Student: The target is a DNA-binding response regulator of the LytR/AlgR family, from Aurantimonadaceae. Its sequence is: MKILIVEDEPIIAIDLEDIVLSQVGAAEVLVVDSLDAALSSLAGGIDFALLDIALGSAGETSLPIAQRLLRDRVPFCFVSSSLDNLPATFNAVPKVSKPFRPEQVAELLPVAA

The starting binder is an antibody Fv: VH: QVQLQESGPGLVKPSETLSLTCTVSGFSLDIKVVHWVRQAPGKGLEWLGVISLKGLKGYNTPFTSRLTISVDTSKNQFSLKLSSVTAADTAVYYCARLLLMGNSHWGQGTLVTVSS VL: EIVLTQSPDFQSVTPKEKVTITCRASQSVSYRLHWYQQKPDQSPKLLIKHADKLESGIPSRFSGSGSGTDFTLTINSLEAEDAATYYCQQSQSLPYTFGQGTKLEIK

Predicted structure:
Amino acid sequence: MKILIVEDEPIIAIDLEDIVLSQVGAAEVLVVDSLDAALSSLAGGIDFALLDIALGSAGETSLPIAQRLLRDRVPFCFVSSSLDNLPATFNAVPKVSKPFRPEQVAELLPVAA
Amino acid sequence: QVQLQESGPGLVKPSETLSLTCTVSGFSLDIKVVHWVRQAPGKGLEWLGVISLKGLKGYNTPFTSRLTISVDTSKNQFSLKLSSVTAADTAVYYCARLLLMGNSHWGQGTLVTVSS
Amino acid sequence: EIVLTQSPDFQSVTPKEKVTITCRASQSVSYRLHWYQQKPDQSPKLLIKHADKLESGIPSRFSGSGSGTDFTLTINSLEAEDAATYYCQQSQSLPYTFGQGTKLEIK
């Protein structure tokens, strides 16, 4: 199972990877910190994603990734401090506000069969 | 069982470079993140830095000019280099996997003494 | 950088009594505060993660509480084997920081 994490803050990226590996021990985890790296990661196919919305560049967001994942029917959730004003197309997408407790993220991850 | 083992020379002369290796062995060879922590004799714990297999790094501010943390993925080895050492760098050095939900793992530590 | 200040620095305690150690952060760390035990010549051992979650294999006499800036480690009925130095550590932001430590000795 391949899980993508899009997060530009190193400590949060480390935290999210820890949560994923603790819940889905066989997961292959990809961690990227930019929109371009995230788009490149999709070429190999992914099974799930954890997306921060605001990325380090001025105005850069992960919303293009989220749009593509919706189109391709790949499950994902947002993990962000910037959950305000999300487009209505994302209303059904699970969301976790920063700061978060680990179990809030863990309960949204795919269950290993 | 996952094990982390520090190794290095134990004695380093002032102004030289301290070099340590953390070797990961056991059940999981995919430890993706290693932290470095040190403890001067009789003193508290001091976080030095973190590195991931993807090259994600962070250093404690006082060490940004002297400290290099690296990884050799072909050997499952993490390395620490601290340049221009003084007696204040005498400490037990640990490598550790510090996890939020999983088990934490610490090496046994290696004492490095800086002395002429 | 987030400074963690523990209290007390040292305490001599009687077995079976309750011990409370505090950790105060210079700014909010939310619940990202962890407690370690270290015995002489040993590596630190995690006791409590995320303020109040007992690590697997740790006796239930240990508990943690708090959020934000004020945190407490409690040992409800001290055992002789609990003589050690205790550290708090925050993972809210880099650099990670530790408190200065609290040494517990048995009377």
């Amino acid at each position: 199972m391949k899980i993508l994490i899009v997060e530009d803050e190193p400590i949060i990226a480390i935290d999210l990877e820890d949560i994923v590996l603790s819940q889905v021990g066989a997961a292959e985890v990809l961690v990227v910190d930019s929109l371009d790296a995230a788009l490149s990661s999709l070429a190999g196919g992914i099974d799930f994603a954890l997306l921060d919305i605001a990325l380090g560049s001025a105005g850069e967001t992960s919303l293009p990734i989220a749009q593509r994942l919706l189109r391709d029917r790949v499950p994902f959730c947002f993990v962000s401090s910037s959950l305000d004003n999300l487009p209505a197309t994302f209303n059904a997408v699970p969301k976790v506000s920063k700061p978060f407790r680990p179990e809030q993220v863990a309960e949204l991850l795919p269950v290993a069969a | 069982q996952v094990q982390l083992q520090e190794s290095g020379p134990g004695l380093v002369k002032p102004s030289e470079t301290l070099s340590l290796t953390c070797t990961v062995s056991g059940f999981s060879l995919d430890i993706k993140v290693v932290h470095w922590v040190r403890q001067a004799p009789g003193k508290g714990l001091e976080w030095l830095g973190v590195i991931s297999l993807k090259g994600l790094k962070g250093y404690n501010t006082p060490f940004t000019s002297r400290l290099t943390i690296s990884v050799d993925t072909s050997k499952n080895q993490f390395s620490l280099k601290l340049s221009s050492v003084t007696a204040a760098d005498t400490a037990v050095y640990y490598c550790a996997r510090l996890l939020l939900m999983g088990n934490s793992h610490w090496g046994q530590g290696t004492l490095v003494t800086v002395s002429s | 950088e987030i400074v963690l200040t523990q209290s007390p620095d040292f305490q001599s305690v009687t077995p079976k009594e309750k011990v409370t150690i505090t950790c105060r952060a210079s700014q909010s760390v939310s619940y990202r505060l962890h407690w370690y035990q270290q015995k002489p010549d040993q590596s630190p051992k995690l006791l409590i993660k995320h303020a109040d979650k007992l690590e697997s294999g740790i006796p239930s006499r240990f508990s943690g509480s708090g959020s934000g800036t004020d945190f407490t480690l409690t040992i409800n009925s001290l055992e002789a084997e609990d003589a050690a130095t205790y550290y708090c550590q925050q993972s809210q932001s880099l650099p990670y920081t530790f408190g200065q430590g609290t040494k517990l000795e048995i009377k």

Where is the site?

Tutor: It spans the helix from P10 to Q23, nearby V31, and the loop and helix from P99 to A106. Target residues carry no prefix, while H: and L: mark the antibody's heavy and light chains, each numbered sequentially. All structures and outcomes here are computed predictions, plausible but not confirmed by measurement.

Student: What does H:V33->A/H:M101->W/L:K53->E do?

Tutor: This mutant underperforms the starting design in silico. Originally, H:V33 rests on I14, H:M101 lies among I19, Q23, P102 and A106, and L:K53 sits near the similarly charged R101. The mutant cannot be placed reliably, so contacts cannot tell us which edit hurts.

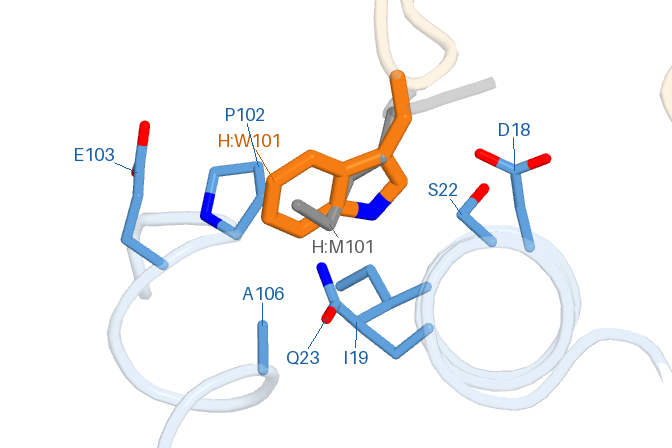
H:M101->W is shown near I19, Q23, P102 and A106, with the old side chain gray, the new one orange and target residues blue. Each close-up shows one of several predicted models, with close polar atoms joined by dashes; some don't hold up in repeat predictions, and the text doesn't count them.

Student: And H:K32->H/H:K54->S/H:L100->Y?

Tutor: It outperforms the start in silico and becomes the incumbent, the design that further edits build on. H:K54 only grazed L30, whereas the small serine fits against V31 and hydrogen-bonds to its backbone. H:H32 gives up packing on L21 and just brushes E17. H:Y100 loses leucine's contacts with D15 and P102 but keeps its backbone hydrogen bond to D18, and H:G102 adds another. No edit can be credited alone.

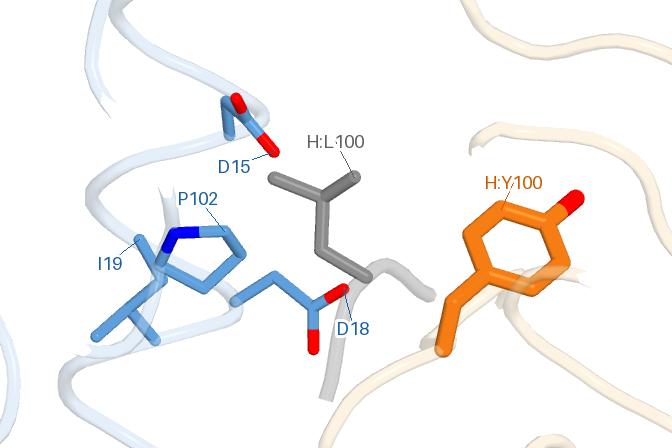
H:L100->Y is shown with D15, D18, I19 and P102.

Student: What about H:K57->M?

Tutor: It roughly ties in silico, so the incumbent stays. Lysine and methionine at this CDR-H2 position both scarcely reach P10.

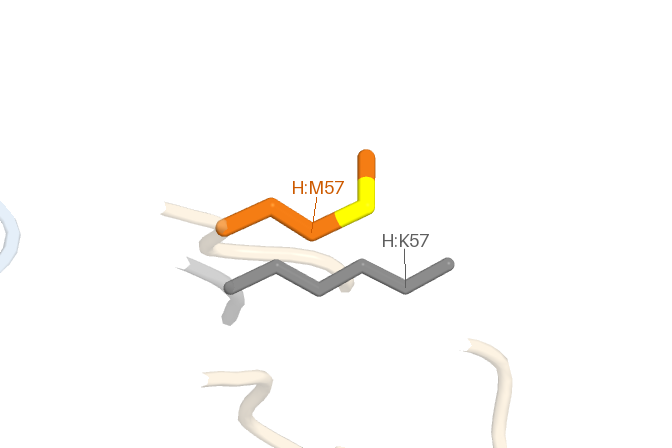
H:K57->M is shown with no target residue near enough to draw.

Student: What happens with H:I31->V?

Tutor: The prediction hardly moves, and H:I31 is kept. Neither side chain makes lasting contact with the target from this spot in CDR-H1.

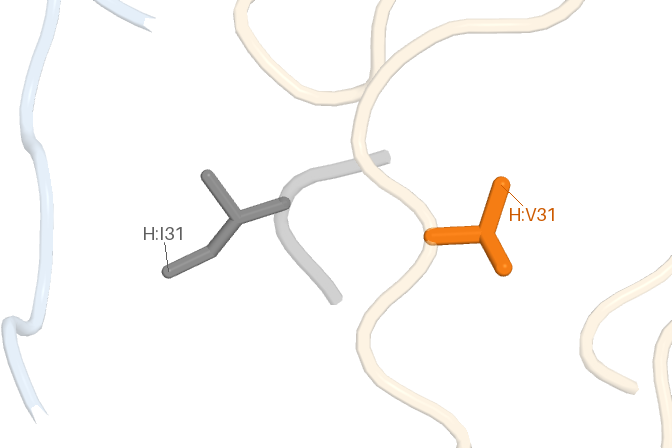
H:I31->V is shown with the old binder overlaid on the new pose and no target residue in range.

Student: How does H:M101->N/L:S91->W fare?

Tutor: In silico it underperforms and is dropped. H:M101, in CDR-H3, lies against D18, I19 and P102, while asparagine only skims that area. In CDR-L3, L:W91 trades serine's faint touch on I11 for one on D15. The pose shifts, and H:G102 loses its bond to D18. A short polar side chain probably covers I19 and P102 poorly, though the tryptophan may share the blame.

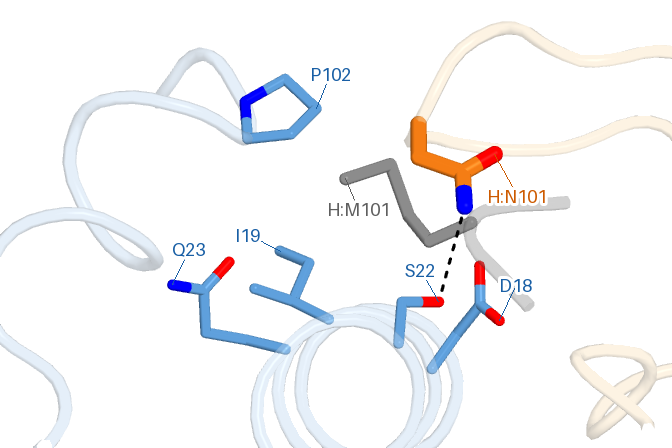
H:M101->N is shown among D18, I19, S22 and P102.

Student: And H:L56->I?

Tutor: The mutant comes out about level in silico and is not adopted. Isoleucine keeps this CDR-H2 position's contact with P10 and adds A13 and I14, but the shifted pose also brings L:K53 near R101. That repulsion may offset the extra packing.

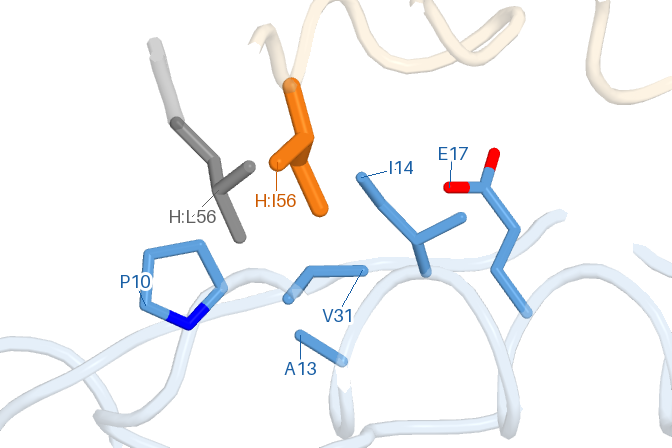
H:L56->I is shown beside P10, A13 and I14.

Student: What of H:S54->D/H:Y100->L/H:M101->I?

Tutor: It underperforms in silico, leaving the incumbent in place. Aspartate gives up serine's bond to V31 and puts a negative charge near E17. H:L100 gains packing on D15, D18, I19 and P102, and H:I101 still covers I19 and P102, but the pose moves and H:G102 lets go of D18. Repulsion from the acidic helix is a plausible cause, though it is not isolated.

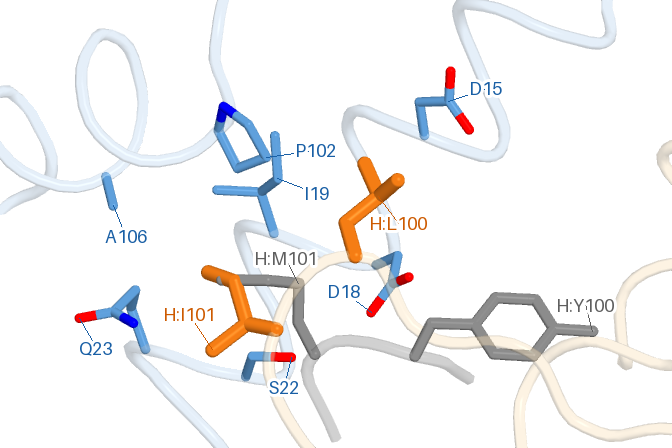
H:M101->I/H:Y100->L is shown with D15, D18, I19, S22 and P102.

Student: How about H:I31->H/H:L56->M/L:R32->A?

Tutor: This one underperforms badly in silico and is discarded. In the incumbent, H:I31 has no steady partner, H:L56 meets P10, and L:R32 in CDR-L1 forms a salt bridge with D15. Alanine cannot make that bridge, so it is a natural suspect, but with combined edits and no trustworthy pose this remains a guess.

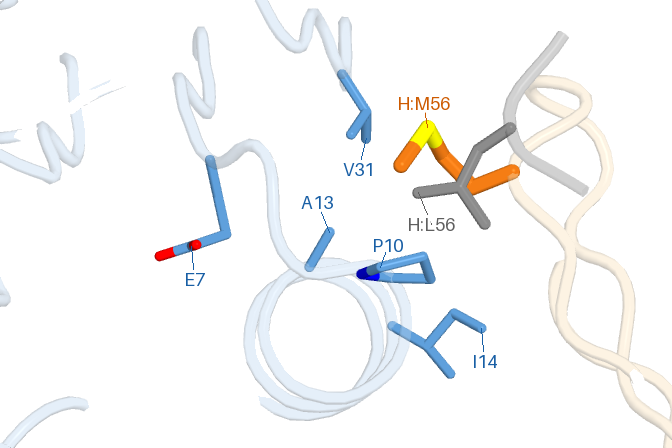
H:L56->M is shown near P10, A13, I14 and V31.

Student: What does H:L56->D do?

Tutor: It underperforms by a wide margin in silico, so leucine stays. No dependable pose emerges. Since isoleucine is tolerated, the likely problem is putting a charge against the nonpolar surface around P10, in an already acidic neighbourhood.

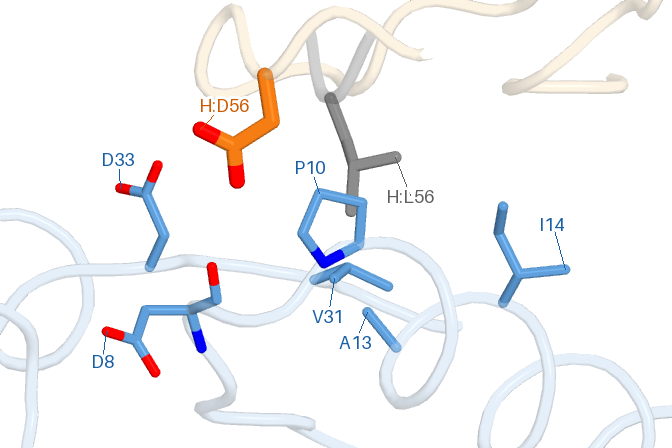
H:L56->D is overlaid on the earlier design's pose, near D8, P10, I14, V31 and D33.

Student: And H:M101->L/L:Y31->F/L:K53->E?

Tutor: Together they outperform the incumbent in silico, and all are carried forward. H:L101 keeps I19 and P102 covered while exchanging D18 for E103. In CDR-L1, L:F31 lies along P99, F100 and R101, where tyrosine met R101 and P102. In CDR-L2, L:K53 had no stable contact, but glutamate forms a salt bridge with R101, despite nearby E103. As the pose shifts, H:S52 and H:S54 gain hydrogen bonds to E17, and the CDR-H3 backbone bonds to D18 disappear. The new charge pair probably helps, although the same edit did not carry the first mutant to a gain.

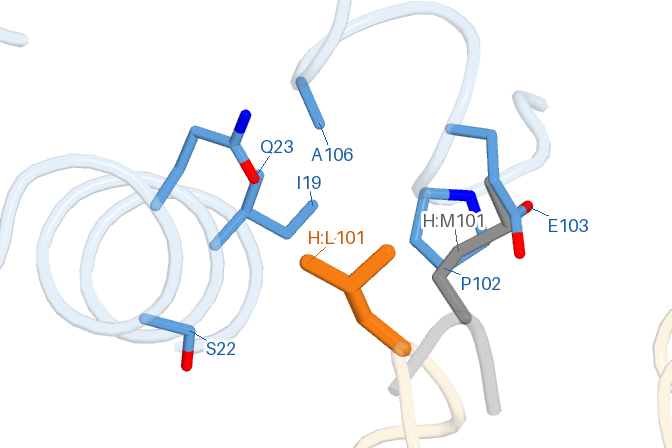
H:M101->L is shown near I19, P102 and E103, with the old binder overlaid on the new pose.

Student: What happens with H:S52->D/L:H50->Q/L:Y96->F?

Tutor: The mutant underperforms severely in silico and is set aside. In the incumbent, H:S52 touches I14 and bonds to E17, L:H50 meets R101 and P102, and L:Y96 rests on I11. Aspartate might repel E17, but there is no reliable structure to show it, and the other edits could matter too.

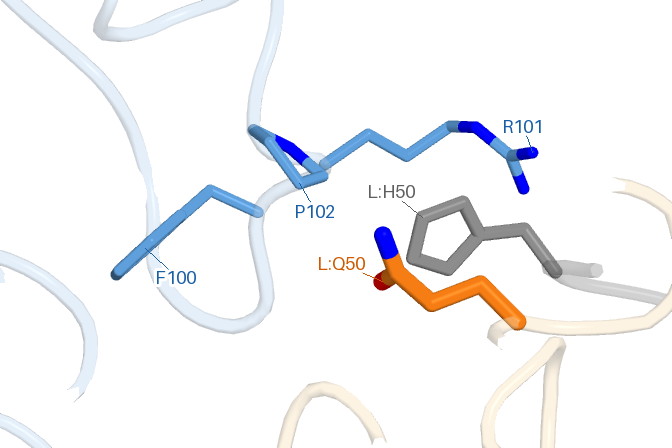
L:H50->Q is shown beside F100, R101 and P102.

Student: How does H:K57->T/H:L101->M/L:Y96->V compare?

Tutor: It about matches the incumbent in silico, and none of it is kept. Threonine loses lysine's faint touch on P10 and I14. Methionine covers I19 and P102 as leucine does, reaching A106 instead of E103. Valine no longer contacts I11, and L:R32 loses a hydrogen bond to the F100 backbone. The contacts do not explain why those losses cost so little.

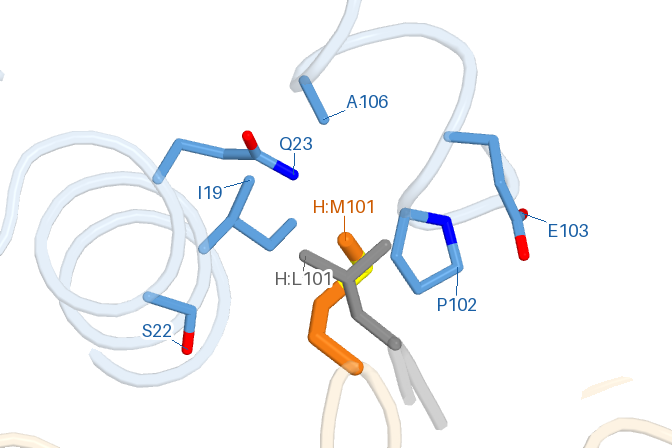
H:L101->M is shown with I19, P102, E103 and A106.

Student: What about L:L94->Y?

Tutor: Tyrosine outperforms leucine in silico, giving a new incumbent. Both sit against I11 from CDR-L3, so the contacts alone offer no explanation. Perhaps the broad ring covers that hydrophobic side chain better.

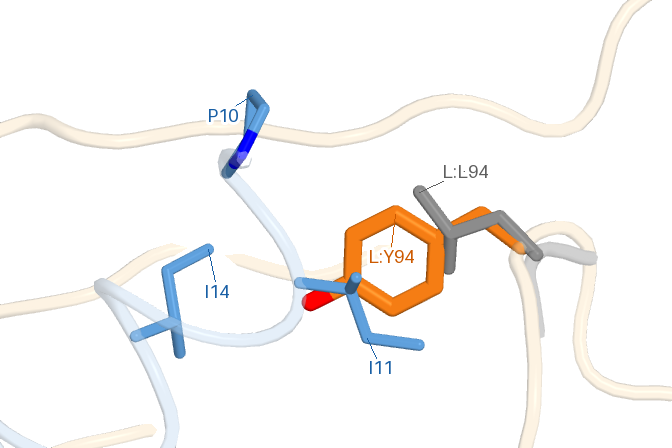
L:L94->Y is shown near P10, I11 and I14.

Student: And H:L53->K/L:F31->L?

Tutor: In silico the pair underperforms heavily, and the incumbent stands. H:L53 in CDR-H2 only grazed E17, and lysine finds no steady partner. L:L31 loses all of phenylalanine's packing on P99, F100 and R101. Elsewhere, H:S54 loses its backbone bond to E17, L:H50 leaves P102, and H:L101 leaves E103. The target loop seems to favor an aromatic ring, though the lysine may contribute to the loss.

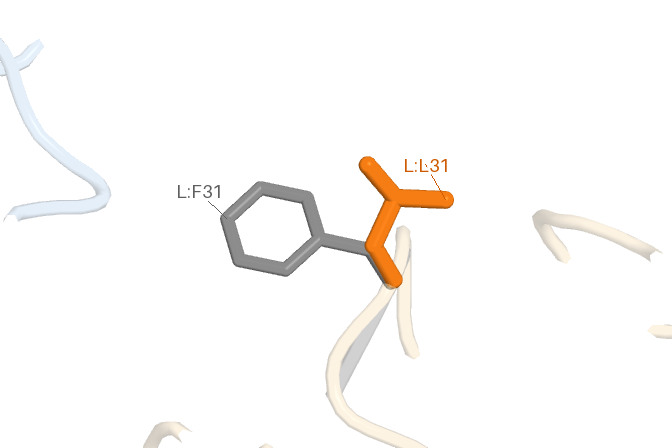
L:F31->L is shown with the old binder overlaid on the new pose and no target residue close enough to draw.

Student: What does H:K57->T/L:Y94->F give?

Tutor: It outperforms the incumbent in silico, and both edits are kept. Threonine, like lysine, hardly reaches P10 and I14. Phenylalanine extends tyrosine's contact with I11 to include P10 and I14. Removing the hydroxyl plausibly lets the ring settle into this nonpolar patch, although that edit is not tested alone.

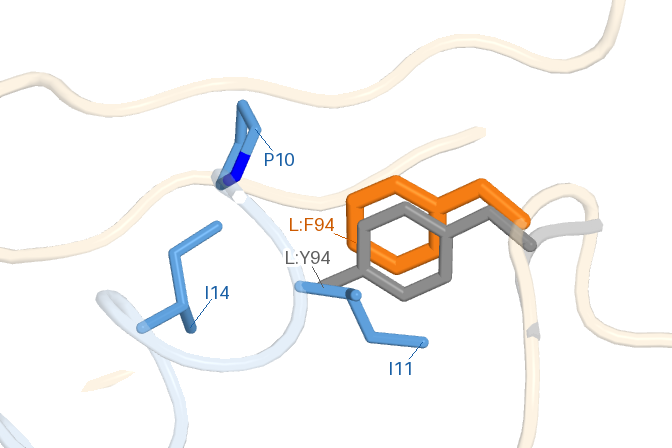
L:Y94->F is shown with P10, I11 and I14.

Student: Which design is best overall?

Tutor: That last mutant, which far outperforms the start in silico and has a confidently predicted interface. It carries H:K32->H/H:K54->S/H:K57->T/H:L100->Y/H:M101->L/L:Y31->F/L:K53->E/L:L94->F.

Its sequence is: VH: QVQLQESGPGLVKPSETLSLTCTVSGFSLDIHVVHWVRQAPGKGLEWLGVISLSGLTGYNTPFTSRLTISVDTSKNQFSLKLSSVTAADTAVYYCARLLYLGNSHWGQGTLVTVSS VL: EIVLTQSPDFQSVTPKEKVTITCRASQSVSFRLHWYQQKPDQSPKLLIKHADELESGIPSRFSGSGSGTDFTLTINSLEAEDAATYYCQQSQSFPYTFGQGTKLEIK

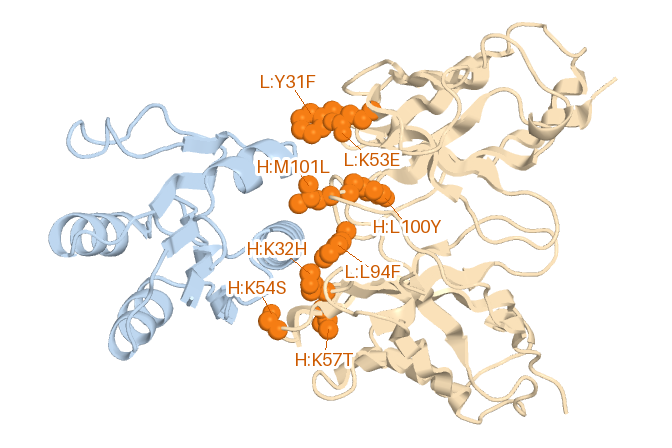
The whole final complex is shown with the target pale blue, the binder pale orange and side chains that differ from the start as orange spheres.

Student: So what does this target want from a binder?

Tutor: The predictions favor nonpolar cover on its hydrophobic patches. Around P10, I11 and I14, that means an aromatic ring such as L:F94, with leucine or isoleucine at H:56. Over I19 and P102, it means leucine or methionine at H:101. Along P99 to R101, it means another ring, as in L:F31.

Around those patches, the best model pairs charges: L:R32 with D15, H:R97 with D18, and L:D52 and L:E53 with R101. Small serines at H:52 and H:54 supply hydrogen bonds to E17, while H:31 and H:57 appear fairly tolerant.

Above all, the predictions argue against acidic residues in CDR-H2 facing the acidic helix, directly at H:56 and through combined edits at H:52 and H:54. With the same caution about combined edits, they disfavor removing the charge of L:R32, losing the ring at L:31, or placing asparagine or tryptophan at H:101.